Biochemist: The target is the antirestriction protein KlcA from Escherichia coli: MNTQDQPVTASLVAEAQRLDFLPTYFGPRLMMRGEALVYAWLRRLCERYNGAYWHYYTLSDGGFYLAPDLAERLEIEVDGNGFRGELSADAAGIVATLFALGQLAAEIAGTDAADALIDRYHFLRGFAAGHPEAAAIYRAID

The starting antibody Fv is: VH: QVQLVQSGAEVKKPGASVKVSCKAFGYTFTSSLIHWVRQAPGQGLEWVGWILPSSGVTNYAQKFQGRVTMTRDTSISTAYMELSRLRSDDTAVYYCARFIGSQWMLDIWGQGTMVTVSS VL: DIQMTQSPSSVSASVGDRVTIACRASESILEQLNWYQQRPGKAPQLLIYAASTLQSGVPSRFSGSGSGTDFTLTINSLQPEDFATYYCQQAWDSDPTFGGGTKLEIK

In silico complex, binder last:
């Protein structure tokens, strides 16, 4: 049973713990693919994105996300649902992470690893409901 | 200078075990994965597994599951690979290599450790 | 496992020649492909990562290209020190796999 009566908080992963983060959340066999998919999704969603340093965030309920360290807002375009709008780098990272998790879980469907990724997806989706840009995030991920 | 220094050559009989060490110099040992890759004489490169030195999390090639154990001692910046129930086709040079985190490449390799398995 | 197929397995060439080595992945790996050089009796050394990015200190006569499943390493104006074996390696799964290698020999 989830303790949903407390707000889910995001915590920045310190530099020394970044490599532990990836196998914890993507699993040790998929950590490189998982991270590469997050970056590829942002590149797909944002034509002007040309690379950045990325922050890793843990969520207090067991979710996670990655977000680029950019100050400017990003124009996000989602072909499948027609969404077009500007998001902060933090919100864009959440969107890219949700798409990557969905794709990765589908690619390995029917495995225990897929079940874990589905759980991470739902935790992050729930966190997004409390985000200042929740409406735009939910429209982007449909 | 950044380098990985491995233990010396080993000669073993079939059925024995071997433990190879890999000591890191010149960088923060816990900031990178350590991979183990082997090369039989005249053959290509074969990945054995990796260890994350900070947590001790490992990932082994399926071929070696049940026969390989990778460990580390962060106090002396040293990784270990132990291979058990040795066979003659385990004869190879065993390399450790640093895998840089966000760039996912094997940028620094140890000098290699020859392990010979003969009856 | 992602299978990496290199071709040719060996090539004979002369100093000054242009050499191209191919690497094919069994599934799409985007640009997550590294190239290594191994001189006889030595450990491998990184040449190229992310399909096309030269590692620091690698001469500009080396170049890499490709994405998805098909990748190439090109050596322009071959030098005597380039006679070695070359390996590709996928960096898409955390279970990296290597191509079978391409041995470059002096003609």

Where do they meet?

Structural biologist: All structures and effects here are computed predictions, with no binding measurements behind them. Numbering is sequential along each chain; binder residues carry VH or VL, and the rest are KlcA's.

The site is helical. VH covers hydrophobic L19, L22, P28, M31 and M32 and hydrogen-bonds to D20 and E35. VL lies against A36 and L37, and its acidic residues pair with R29 and R33.

Biochemist: What does VH S32->H + VH G101->H do?

Structural biologist: It is expected to help greatly, and becomes the parent, the design that further substitutions build on. In CDR-H3, VH G101 only grazes L19, whereas histidine rests against L19, L22 and E35 and hydrogen-bonds to E35. VH W104 shifts from L22 and M31 toward A36 and Y39. VH position 32 stays peripheral, so filling the space beside the glycine is the likelier cause, though neither substitution is isolated.

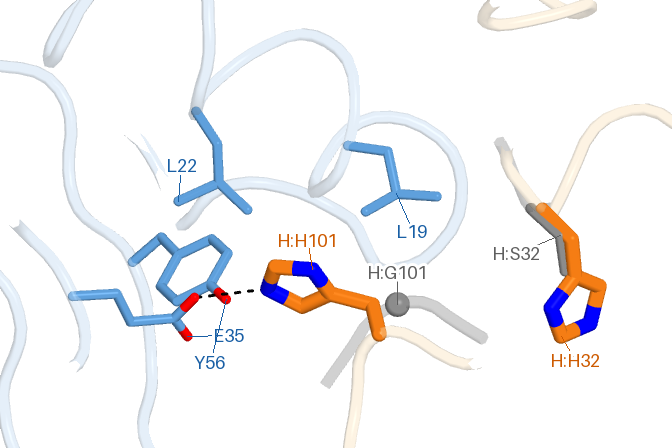
VH G101->H + VH S32->H near L19, L22, E35 and Y56, with old side chains gray, new ones orange and target residues blue. Throughout, dashed lines are the polar contacts of just the one model drawn; the text counts only contacts that most of the models share.

Biochemist: And VH W104->V + VL D95->W?

Structural biologist: That is expected to hurt badly. In the parent, VH W104 spans M32, E35, A36 and Y39, and VL D95 forms a salt bridge with R29. The variant cannot be placed reliably, so I can only infer that giving up those contacts is costly.

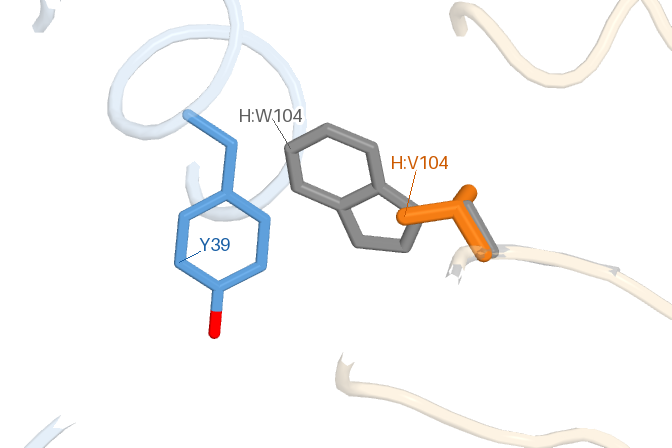
VH W104->V beside Y39, with the old binder overlaid on the new pose.

Biochemist: What about VH S54->H + VH W104->I?

Structural biologist: This pair is also expected to hurt severely. There is no trustworthy pose to inspect. Histidine may disrupt the hydrogen bond from VH S54 to D20, and isoleucine offers neither tryptophan's broad ring nor a donor for E35.

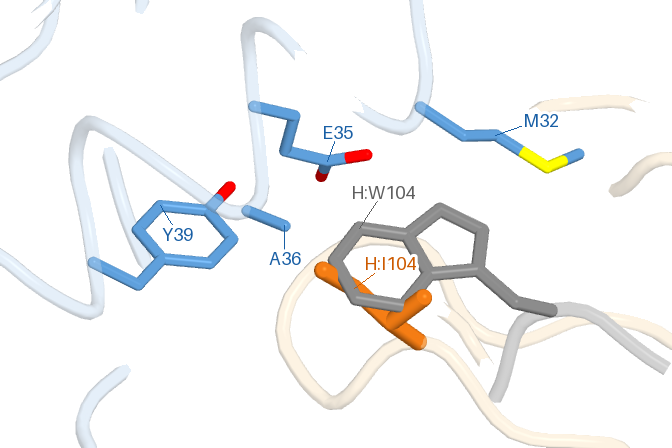
VH W104->I with M32, E35, A36 and Y39.

Biochemist: How does VH W104->F + VL S94->W fare?

Structural biologist: Expect it to hurt a great deal. Phenylalanine keeps E35, A36 and Y39 but loses M32. In CDR-L3, tryptophan leans on R29, giving up serine's hydrogen bonds to the P28 and R29 backbone, perhaps through crowding. VH H101 also loses its bond to E35.

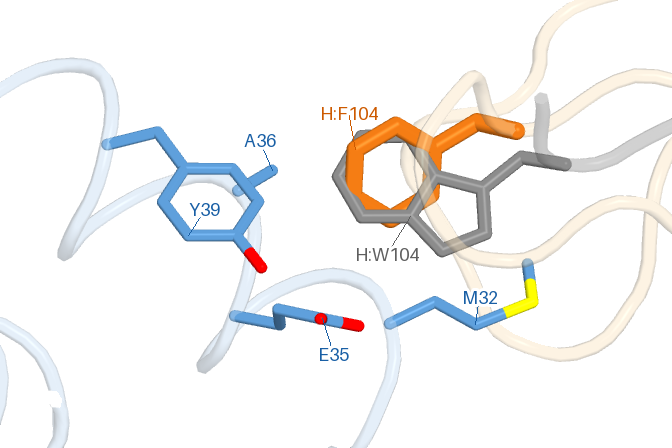
VH W104->F with M32, E35, A36 and Y39.

Biochemist: And VH S31->E + VL W92->F?

Structural biologist: It is expected to help slightly, and is the new parent. Phenylalanine retains the backbone bond to R33 and the packing against R33 and A36, though not L37 here. VH position 31 only brushes L19 either way. These contacts don't clearly explain the gain.

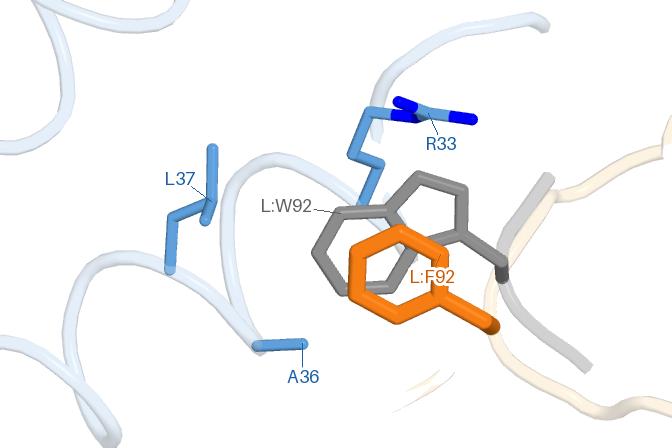
VL W92->F with R33, A36 and L37.

Biochemist: What comes of VH S54->N + VL A91->M?

Structural biologist: Little change is expected, so the parent stays. Asparagine hydrogen-bonds to D20 just as serine does. Methionine reaches M32, but VL S94 loses its contact there, possibly an even trade.

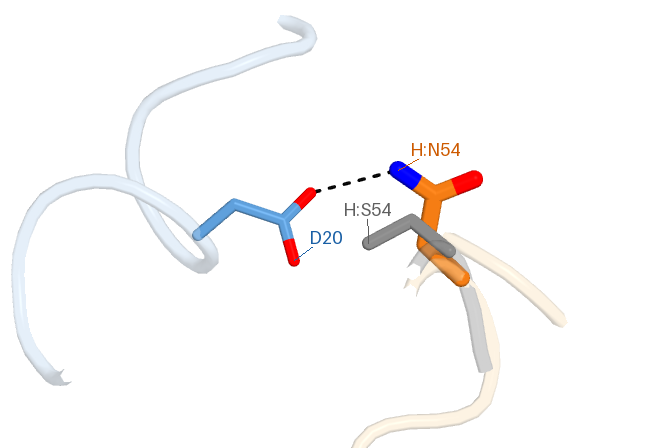
VH S54->N beside D20.

Biochemist: And VH W104->Y alone?

Structural biologist: It is expected to be about neutral, and isn't kept. Tyrosine holds M32 and exchanges packing against E35 and A36 for a hydrogen bond to E35. That may offset the losses, which include VL D95's salt bridge to R29.

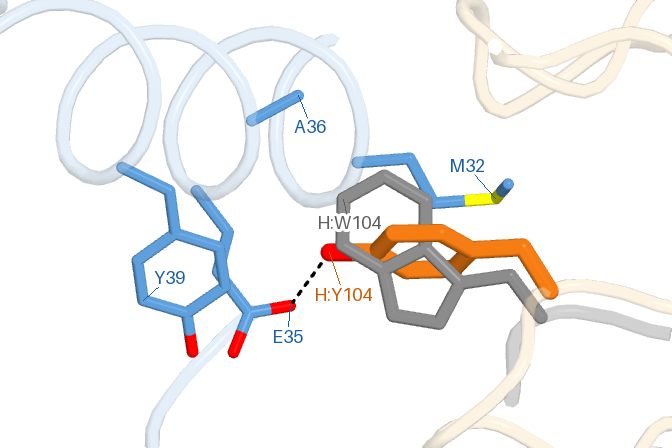
VH W104->Y with M32, E35, A36 and Y39.

Biochemist: What about VH H101->D + VL Q32->N?

Structural biologist: Together they are expected to hurt sharply. Aspartate finds a hydrogen bond to Y56, but abandons L19 and L22 and puts a negative charge beside E35, histidine's former partner. VL position 32 hardly engages the target before or after, so repulsion and lost packing in CDR-H3 seem the likelier causes.

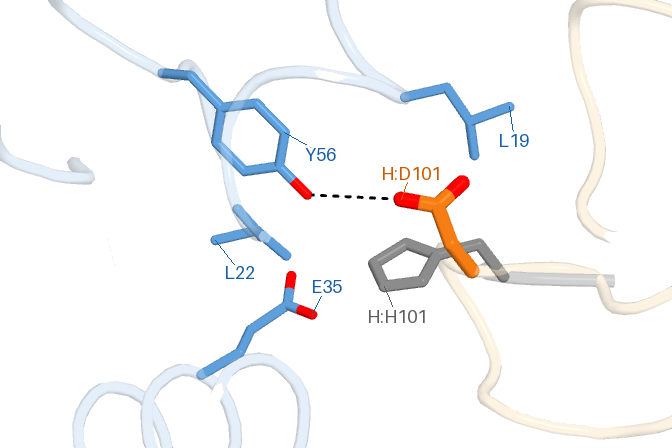
VH H101->D with L19, L22, E35 and Y56.

Biochemist: How about VH L52->R + VH S54->N + VL D93->W?

Structural biologist: This design is expected to hurt heavily, and its pose is uncertain. It removes the leucine lying against L19 and D20 and the aspartate paired with R33. Since the asparagine was tolerated earlier, I suspect the other two substitutions.

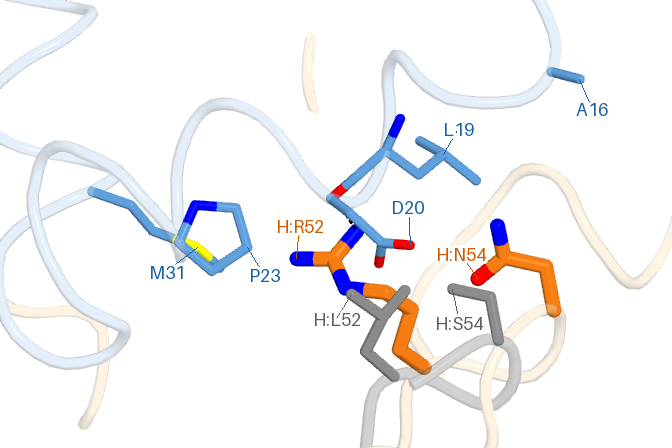
VH L52->R + VH S54->N with A16, L19, D20, P23 and M31.

Biochemist: And VH W104->R?

Structural biologist: Arginine is expected to help, and joins the parent. It gives up A36 but still lies along M32, adding a hydrogen bond to that residue's backbone and a salt bridge with E35. VH H101 also gains packing against M32 and E35. A long aliphatic stem with a positive tip appears to suit a methionine beside an acid.

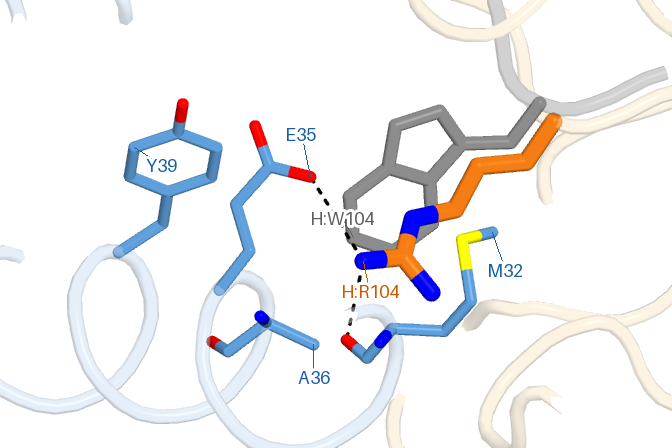
VH W104->R with M32, E35, A36 and Y39.

Biochemist: What does VL F92->W do on its own?

Structural biologist: No real difference is expected, so phenylalanine remains. Here both rings cover R33, A36 and L37, with the same backbone bond to R33, suggesting that the smaller ring suffices.

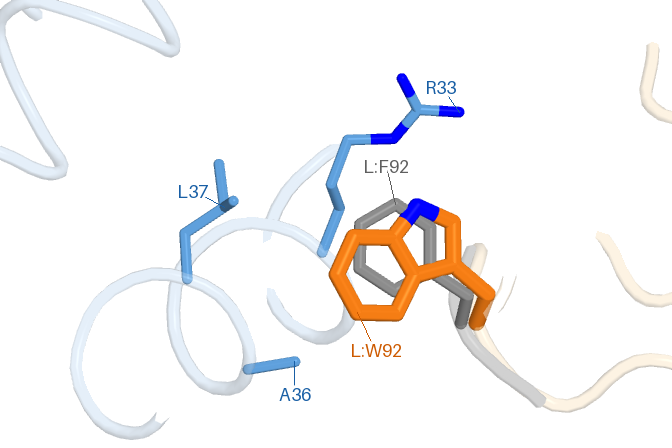
VL F92->W with R33, A36 and L37.

Biochemist: And VH E31->S + VH L33->F + VL P96->L?

Structural biologist: They are expected to help a little, and all three carry forward. In CDR-H1, phenylalanine reaches L19 and M31, where leucine made no consistent contact. VH S31 and VL L96 merely skim L19 and M32, respectively, and VL S94 loses some hydrogen bonding. The added hydrophobic cover could explain the gain, but it isn't tested alone.

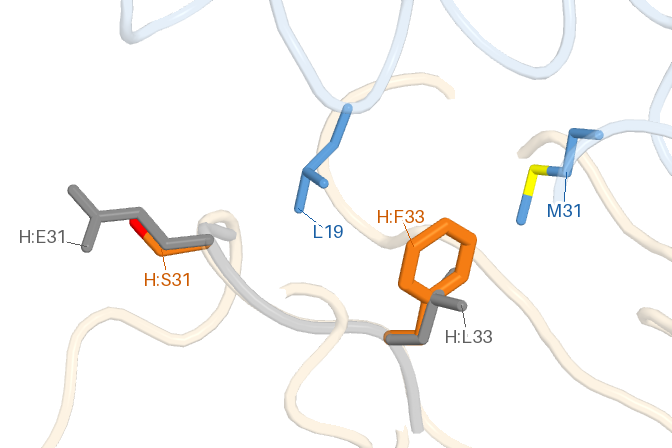
VH L33->F + VH E31->S with L19 and M31.

Biochemist: What about VH F33->W + VH N59->D?

Structural biologist: That is expected to leave things much the same, and the parent stands. Tryptophan keeps M31 and swaps L19 for P23. Aspartate loses asparagine's packing against P28 and its hydrogen bond to R29, while VL D1 pairs with R29, perhaps compensating.

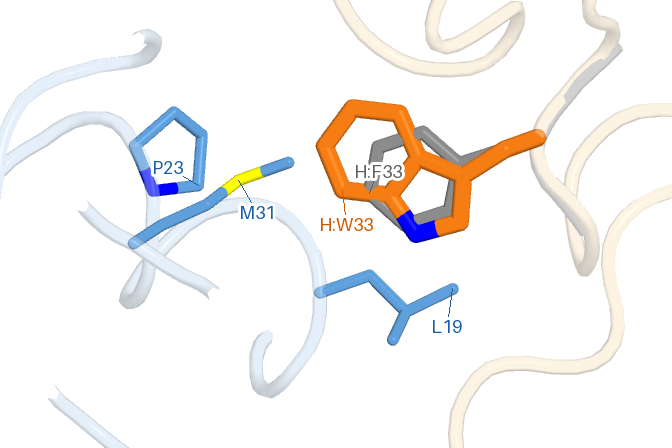
VH F33->W with L19, P23 and M31.

Biochemist: How does VH L52->K + VL L96->F fare?

Structural biologist: It is expected to hurt greatly. Lysine still touches L19 but forms no salt bridge with D20; leucine's packing there disappears, as does the hydrogen bond from VH S55. Phenylalanine gains contact with M32, so I lean toward disruption around D20 as the cause, without excluding the VL substitution.

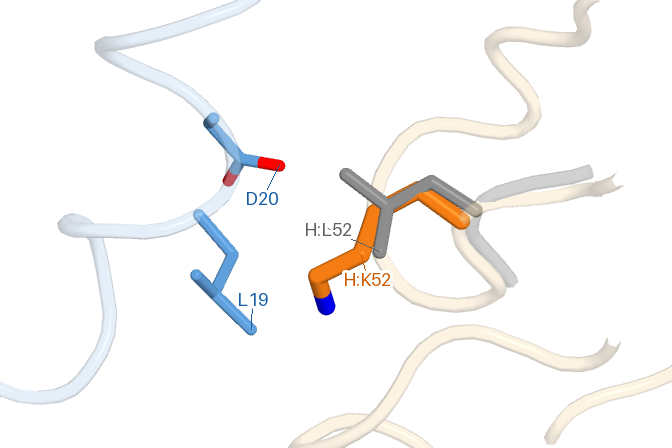
VH L52->K with L19 and D20.

Biochemist: And VH R104->W + VL S94->A?

Structural biologist: The pair is expected to hurt, and is not kept. Tryptophan rests against E35, A36 and Y39 but lacks arginine's salt bridge and its bond to the M32 backbone. Alanine retains contact with R29 and M32 while losing the hydrogen bond to P28's backbone. Both substitutions may contribute.

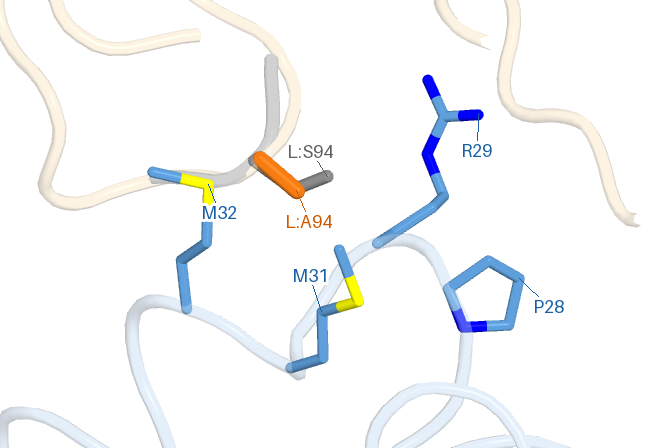
VL S94->A with P28, R29, M31 and M32.

Biochemist: Which design comes out best overall?

Structural biologist: The one with VH S32->H + VH L33->F + VH G101->H + VH W104->R + VL W92->F + VL P96->L, which together are expected to help greatly over the start: VH: QVQLVQSGAEVKKPGASVKVSCKAFGYTFTSHFIHWVRQAPGQGLEWVGWILPSSGVTNYAQKFQGRVTMTRDTSISTAYMELSRLRSDDTAVYYCARFIHSQRMLDIWGQGTMVTVSS VL: DIQMTQSPSSVSASVGDRVTIACRASESILEQLNWYQQRPGKAPQLLIYAASTLQSGVPSRFSGSGSGTDFTLTINSLQPEDFATYYCQQAFDSDLTFGGGTKLEIK

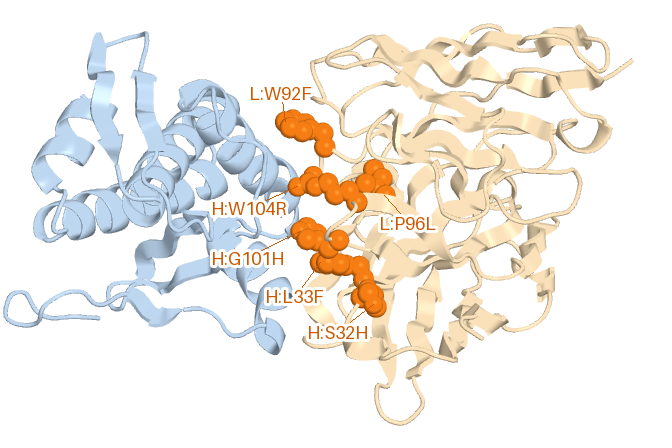
The whole final complex, with KlcA pale blue, the Fv pale orange and side chains that differ from the start as orange spheres.

Biochemist: So what does KlcA want from a binder?

Structural biologist: The predictions favor side chains that both pack and offer E35 a polar partner: histidine at VH 101 and, on the cleanest evidence, arginine at VH 104. They favor hydrophobic cover for L19, P28, M31 and M32 from VH F33, VH W50, VH L52 and VH F99, with either phenylalanine or tryptophan at VL 92. Small polar residues at VH 54 and VH 55 serve D20, VL S94 bonds to the target backbone, and VL E27, VL D93 and VL D95 pair with R33 and R29.

They disfavor an acid at VH 101, valine or isoleucine at VH 104, a positive charge at VH 52, and tryptophan at VL 93, VL 94 or VL 95, although each of those warnings comes from designs with several substitutions.